Q: The target is a PPC domain-containing protein, with this sequence: MIVIEIKDADLVEEIRRQAADAGVRNGVIVSLIGAVDRFTVSTMPSADPSADTITAYDLPGEITSAVGDIRNGTVHLHAGFGVEGDRVIGGHLHAATVGHWFARAYVQPVQE

The binder is an antibody Fv, starting as: VH: QITLKESGPTLVKPTQTLTLTCTVSGFSVEVYFLHWIRQPPGKALEWLGVILIFGEKYYNAAFMSRLTITKDNSKNQVVLTMNNMDPVDTATYYCARQELDGLVIIYWGQGTLVTVSS VL: DIQMTQSPSSLSASVGDRVTITCKASQDIKFFLAWYQQKPGKAPKLLIYDADSRATGVPDRFSGSGYGTDFTFTISSLQPEDIATYFCQQYRSKRSTFGQGTKLEIK

Folding the sequences together gives this model.
């Protein structure tokens, strides 16, 4: 298992880069903890589920959930963020700024 | 349909400030990383910088003292400003979109040639 | 900055030939390498990303390989429409850099 520390960086880009540095092309994201200053997720519009609705949230968020993997060097991550008002906003995570806080990803390499 | 189009002056005098605007269609600049890249005539592409979703910026060290990238989400535009232009800055200037799930650039504007001469 | 050295700088080949172009990185870039085709007066078009993955709609004759510092781009059977300049790009670093290009001509 590798531990990826993220600070002053984009969450998704940094997971990808650090996993590659550790020789991990395929892995499972076992846990993702921390907080972000802002994040961007996509969801499926009900009128056309094959499309993506991409929304950037300029809101600080606590990472409350994460399910994802690294497949052939590409991070695929779904996450939920606790935001002001005791709500969770989530979806396919494309980007998140880790600036004021930190994040930590625990990645278990898998064999192919 | 995804398009990017660079616009601005095609002729600039030495020492003047260049301002180029990239206007996009088919997606929102609010949710993508946007790059500026230039290509001097007959030479390799030079990466200039990137603006991230929330306005964070990274610049090529060779240009960072005179380079500014900004964006306007409401107009769906990204703006390049480069101070103190010199004839060596003559190039075709491109804006380009980085893909969300990778680090690669797929969509490029057609480019605009900027000539710097007296 | 990570320097990308591309070779050859120019290449002449016949239709049907196998064409090979290489890029060498000054530092280990893992698989973070792309190959682009650029025709005169046009923007670059992505062919290969992550060293070996073909972009959508790119014909099977285009392929890439490599890991670390040494990368290869191959056209298995050259076609007349493949006349272009080909560039590699590293994106291991946020400060991305490009190879100087290989001009490909048909004999």
């Amino acid at each position: 298992m590798i531990v990826i520390e993220i600070k002053d960086a984009d969450l998704v880009e940094e997971i990808r880069r650090q996993a590659a540095d550790a020789g991990v092309r395929n892995g499972v994201i076992v846990s993702l903890i921390g907080a972000v200053d802002r994040f961007t997720v996509s969801t499926m519009p009900s009128a056309d589920p094959s499309a993506d609705t991409i929304t950037a949230y300029d809101l600080p968020g606590e990472i409350t959930s994460a399910v994802g993997d690294i497949r052939n060097g590409t991070v695929h991550l779904h996450a939920g963020f606790g935001v002001e008002g005791d709500r969770v906003i989530g979806g396919h995570l494309h980007a998140a700024t880790v600036g004021h806080w930190f994040a930590r990803a625990y990645v278990q390499p898998v064999q192919e | 349909q995804i398009t990017l189009k660079e616009s601005g002056p095609t002729l600039v005098k030495p020492t003047q400030t260049l301002t180029l605007t990239c206007t996009v269609s088919g997606f929102s600049v609010e949710v993508y990383f946007l790059h500026w890249i230039r290509q001097p005539p007959g030479k390799a592409l030079e990466w200039l910088g990137v603006i991230l979703i929330f306005g964070e910026k990274y610049y090529n060290a060779a240009f960072m003292s005179r380079l500014t990238i900004t964006k306007d989400n409401s107009k769906n535009q990204v703006v390049l400003t480069m101070n103190n232009m010199d004839p060596v800055d003559t190039a075709t200037y491109y804006c380009a979109r980085q893909e969300l799930d990778g680090l690669v650039i797929i969509y490029w504007g057609q480019g605009t040639l900027v000539t710097v001469s007296s | 900055d990570i320097q990308m050295t591309q070779s050859p700088s120019s290449l002449s080949a016949s239709v049907g030939d196998r064409v090979t172009i290489t890029c060498k990185a000054s530092q280990d870039i893992k698989f973070f390498l792309a190959w682009y085709q650029q025709k005169p007066g046009k923007a670059p078009k992505l062919l290969i990303y992550d060293a070996d993955s073909r972009a959508t709609g790119v014909p099977d004759r285009f392929s890439g390989s490599g890991y670390g510092t040494d990368f290869t781009f191959t056209i298995s059977s050259l076609q007349p429409e493949d006349i272009a300049t080909y560039f590699c790009q590293q994106y291991r670093s946020k400060r991305s850099t490009f190879g100087q290009g290989t001009k490909l001509e048909i004999k």

Where does it sit?

A: On a charged helical face (target E13, R16, R17, D21), neighboring loops (R25, N72) and strands (R38, T40, I54, H94). Numbering is sequential along each chain. All structures and changes in binding here are computed, and none has been measured.

Q: Trial 1 combines heavy-chain F33L and light-chain D52Y. What happens?

A: F33 rests against target E13, and D52 grazes target R25. The pair is computed to be unfavorable, so the start remains the running best. No reliable pose emerges, and neither substitution can be blamed alone.

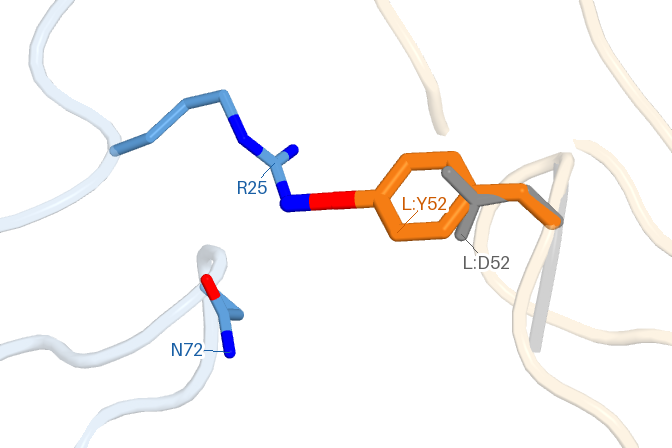
Light-chain D52Y near target R25 and N72, with the old side chain gray, the new orange and target residues blue. In every panel, a dashed line is a polar contact in that particular model; the text follows the consensus of the predictions, so the two can differ.

Q: What about light-chain F31L?

A: F31 lies against target A20, R25 and G73. With leucine, the design is less likely to bind, by the model. Its placement is uncertain, but leucine may cover this patch less well than a broad ring.

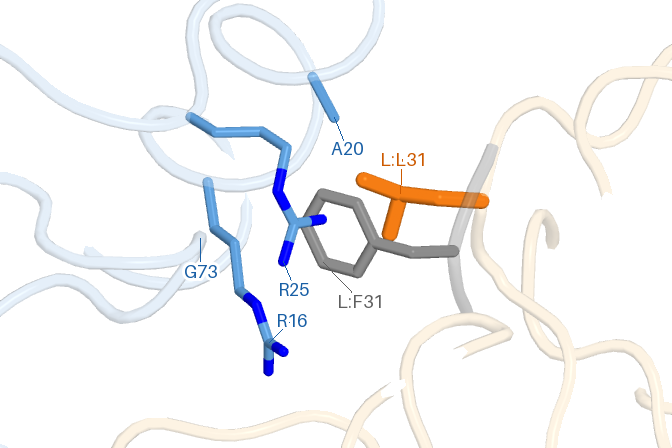
Light-chain F31L with target R16, A20, R25 and G73.

Q: And light-chain D50I?

A: D50 forms a salt bridge with target R16. The predicted effect is strongly negative. There is no dependable structure, but isoleucine presumably leaves that arginine without its countercharge.

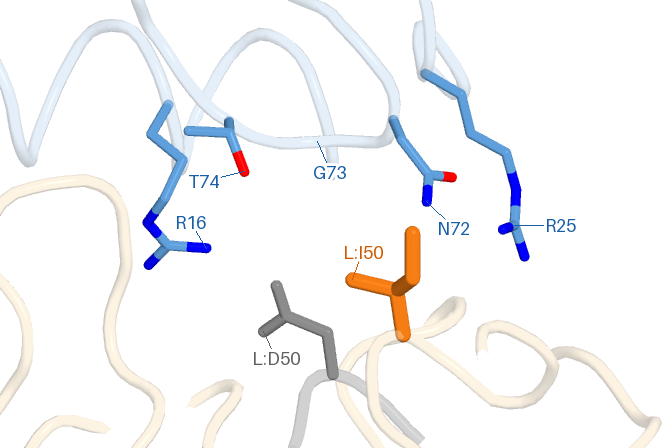
Light-chain D50I with target R16, R25 and N72.

Q: What does heavy-chain L103Q do?

A: L103 sits against target E13 and R17. The substitution is computed to be favorable and joins the running best. Glutamine hydrogen-bonds to target R16, and light-chain D50 gains a backbone hydrogen bond with target R25. These charged surroundings may suit a greasy leucine poorly.

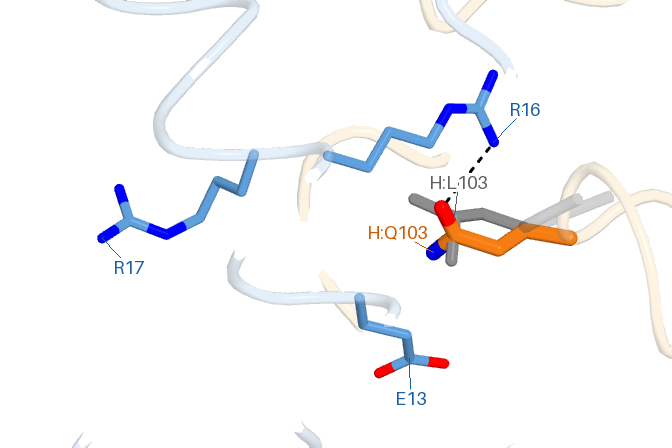
Heavy-chain L103Q with target E13, R16 and R17.

Q: Trial 5 pairs heavy-chain F54Y with light-chain F31E. How does it compare?

A: F54 touches target R38, A56, Y57 and D58, while F31 covers target A20, R25 and G73. The predicted effect is neutral, and neither is kept. Tyrosine adds hydrogen bonds to target F39, T40 and Y57, and glutamate forms salt bridges with target R16 and R25. However, heavy-chain Q103 and light-chain D50 and D52 each lose a bond to those arginines, so gains and losses may cancel.

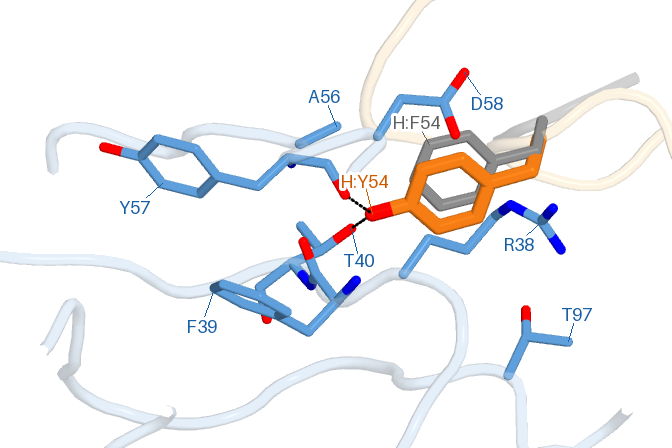
Heavy-chain F54Y with target R38, F39, T40 and Y57.

Q: How about light-chain D50E with D52N?

A: D50 pairs with target R16 and has a backbone hydrogen bond with target R25, which also forms a salt bridge with D52. This variant is far less likely to bind, by the model, and cannot be placed reliably. Lengthening one acid and neutralizing the other may disrupt the arginine pairing, though their shares are unknown.

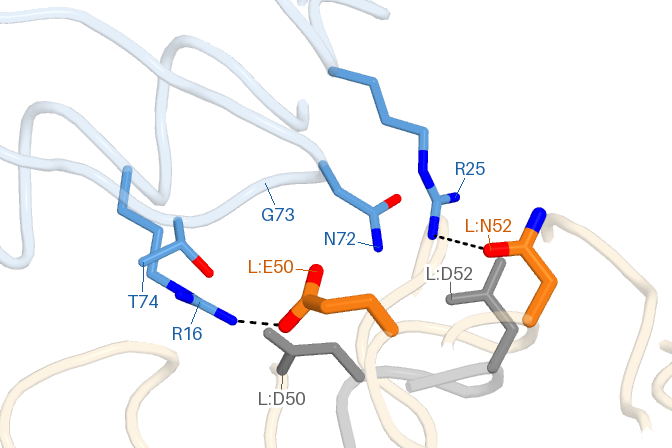
Light-chain D50E and D52N with target R16, R25 and N72.

Q: And light-chain K30F with F31K?

A: K30 leans on target A20 and D21, beside F31 on its patch. Together the substitutions are computed to be highly unfavorable, with no trustworthy pose. One possibility is that the positive charge moves away from an acid and toward the target's arginines.

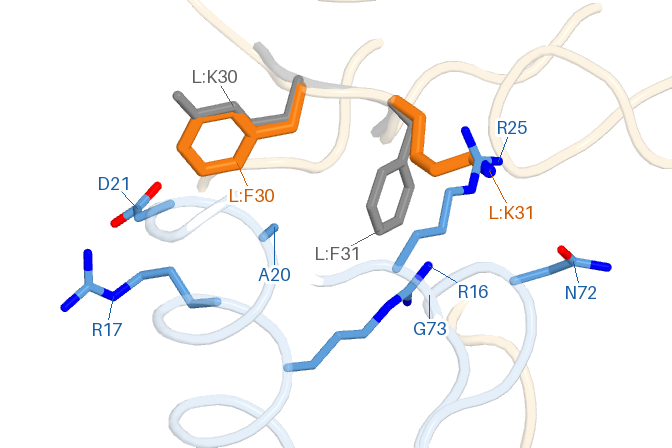
Light-chain K30F and F31K, laid onto the earlier design's pose, with target R16, A20, D21 and R25.

Q: What follows from light-chain K94Y?

A: K94 makes a salt bridge with target E13. The predicted effect is large and negative, so the running best still carries only heavy-chain L103Q. Tyrosine's contacts are unresolved, but the lost charge pair is a plausible cause.

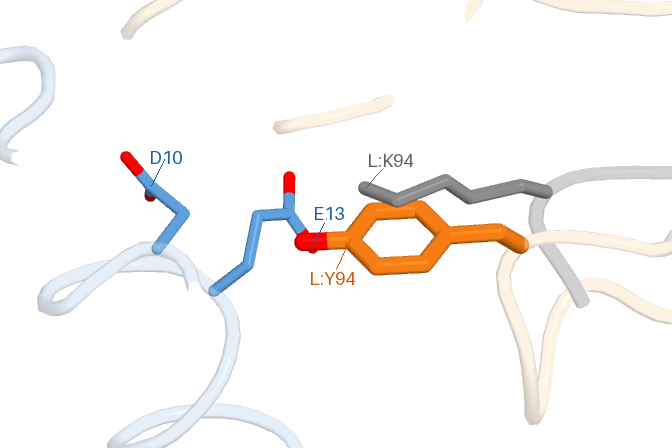
Light-chain K94Y with target D10 and E13.

Q: Trial 9 is heavy-chain L52Y. What does the leucine touch?

A: Nothing on the target consistently. With tyrosine, the design is far more likely to bind, by the model, and becomes the running best. Y52 presses against target E13 and hydrogen-bonds to it, suggesting that the longer, hydroxyl-tipped side chain spans a gap leucine cannot.

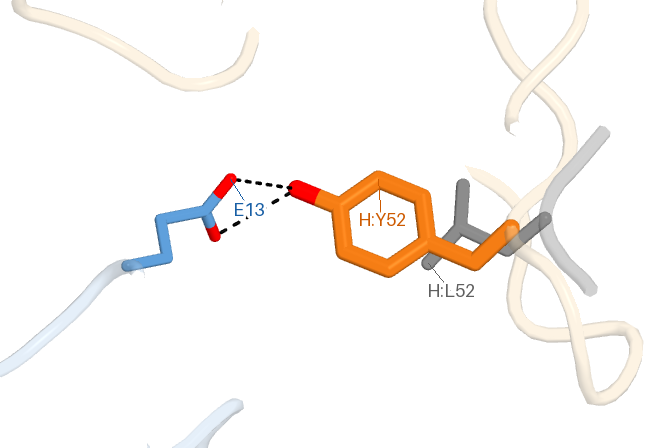
Heavy-chain L52Y with target E13.

Q: How does heavy-chain L100S fare?

A: L100 nestles against target I54 and H94. Serine is computed to be strongly unfavorable. It still touches H94 and even hydrogen-bonds to it, and light-chain F32 picks up target R17, but the I54 contact disappears. Nonpolar bulk probably matters more here than the added bond.

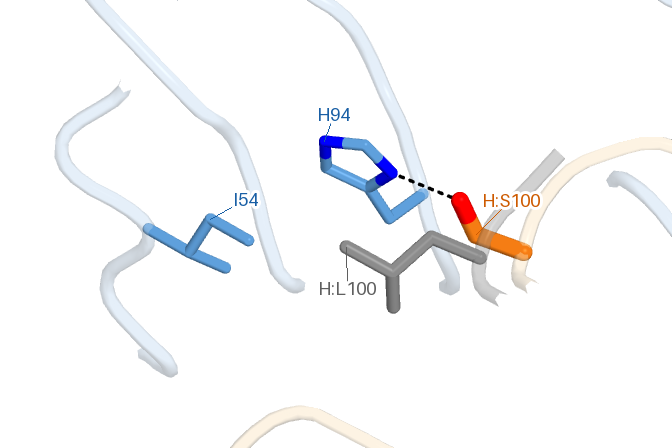
Heavy-chain L100S with target I54 and H94.

Q: And heavy-chain F54S?

A: The ring spreads across target R38, F39, A56, Y57 and D58. Predicted binding is about unchanged, and the running best stands. Serine only brushes target R38 and T97, and heavy-chain E56 loses its hydrogen bond to T97. The contacts do not explain why this costs so little.

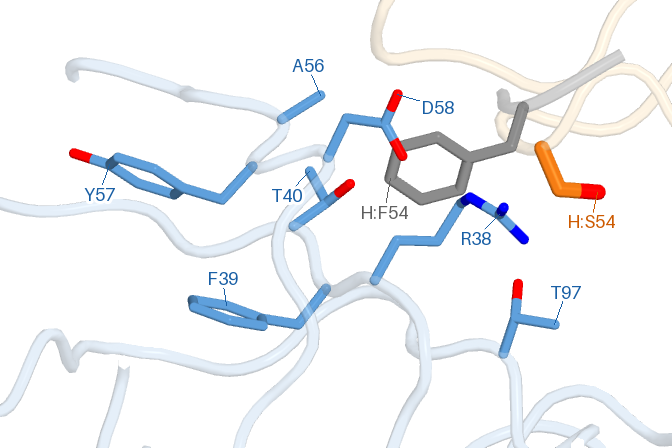
Heavy-chain F54S with target R38, Y57, D58 and T97.

Q: Trial 12 brings light-chain S53K and R92Y. What is the result?

A: S53 hydrogen-bonds to target N72. R92 pairs with target D21 but lies near the like-charged target R17. The predicted effect is positive, and both are carried forward.

K53 lies along target N72, hydrogen-bonding to its backbone and to target T74. Y92 rests on R17 and D21 and hydrogen-bonds to the latter. Light-chain K30 gains a salt bridge with D21, while heavy-chain V31 leaves target T40. Relieved repulsion and lysine's longer reach could both contribute, but neither substitution is tested alone.

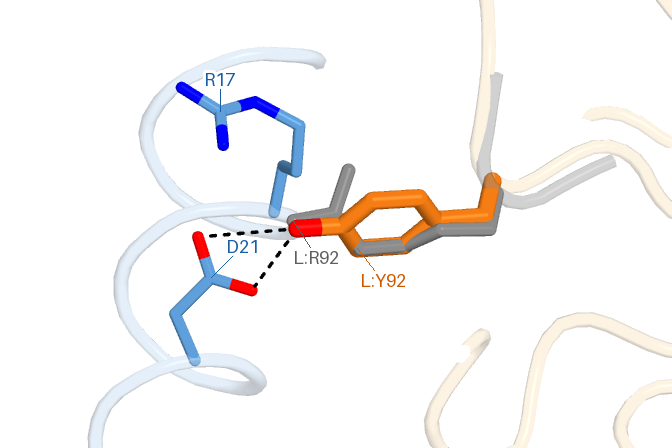
Light-chain R92Y with target R17 and D21.

Q: What about light-chain Y91E?

A: Y91 only skims target R16. The variant is about as likely to bind, by the model, and is not kept. Glutamate finds no lasting contact, so an acid apparently needs more than a nearby arginine to help.

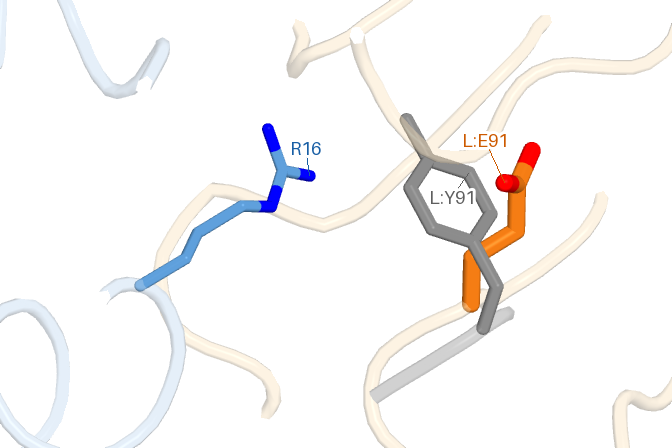
Light-chain Y91E with target R16.

Q: And heavy-chain Q98L?

A: Q98, hydrogen-bonded to target E13 at the start, now just grazes it. Leucine is computed to be unfavorable. It makes no stable target contact, and heavy-chain F33 loses touch with target A95, so glutamine may help position its neighbors.

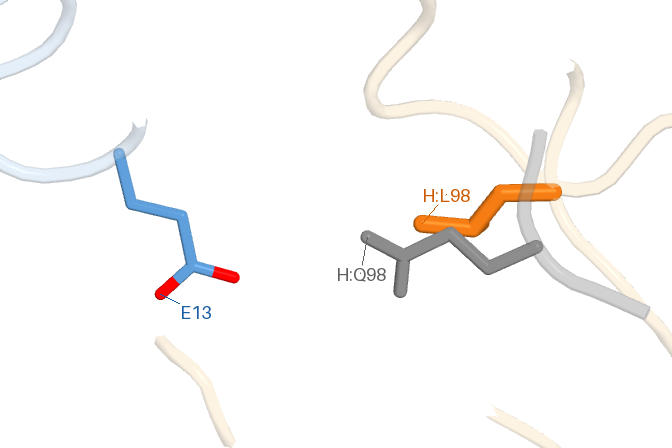
Heavy-chain Q98L with target E13.

Q: What does heavy-chain Q103G do?

A: By now Q103 only lightly touches target E13 and R16. The predicted effect is neutral, so glutamine stays. Glycine has no persistent contact, and heavy-chain F33 again leaves target A95. The earlier gain may owe more to removing leucine than to glutamine's bond, although the surrounding design has since changed.

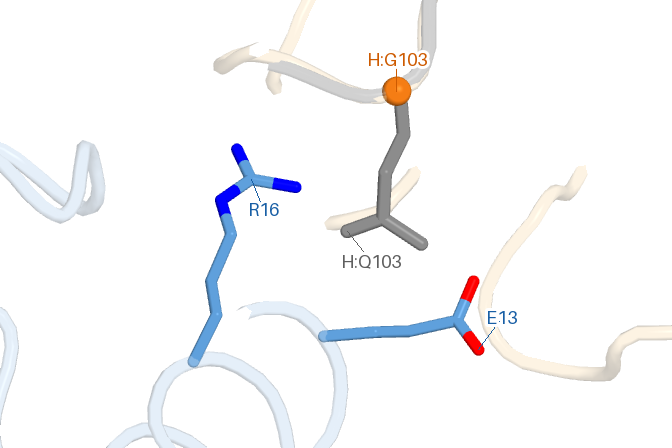
Heavy-chain Q103G with target E13 and R16.

Q: Which design is best overall?

A: The one from trial 12, carrying heavy-chain L52Y and L103Q and light-chain S53K and R92Y. It has a confidently predicted interface and is far more likely to bind than the start, by the model: VH: QITLKESGPTLVKPTQTLTLTCTVSGFSVEVYFLHWIRQPPGKALEWLGVIYIFGEKYYNAAFMSRLTITKDNSKNQVVLTMNNMDPVDTATYYCARQELDGQVIIYWGQGTLVTVSS VL: DIQMTQSPSSLSASVGDRVTITCKASQDIKFFLAWYQQKPGKAPKLLIYDADKRATGVPDRFSGSGYGTDFTFTISSLQPEDIATYFCQQYYSKRSTFGQGTKLEIK

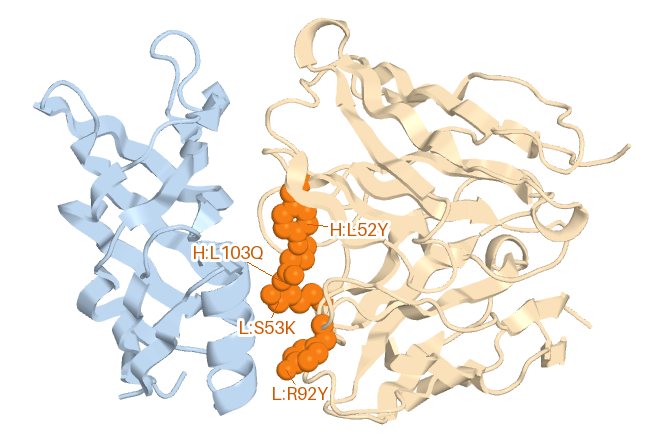
The final complex, target pale blue and binder pale orange, with side chains that differ from the start as orange spheres.

Q: What does this target want from a binder?

A: On the heavy chain, the predictions favor tyrosine at 52 reaching target E13, nonpolar bulk at 100 against target I54 and H94, and glutamine over leucine at 98 and 103. Position 54 is tolerant despite its broad contact.

On the light chain, they favor aspartate at 50 for target R16, lysine over tyrosine at 94 near target E13, and phenylalanine over leucine at 31. Support for D52 facing target R25, K53 at target N72 and T74, and K30 and Y92 around target D21 comes only from paired substitutions.

They argue against replacing the charges at light-chain 50 and 94 with uncharged bulk, or trading the packing at heavy-chain 100 for a hydrogen bond.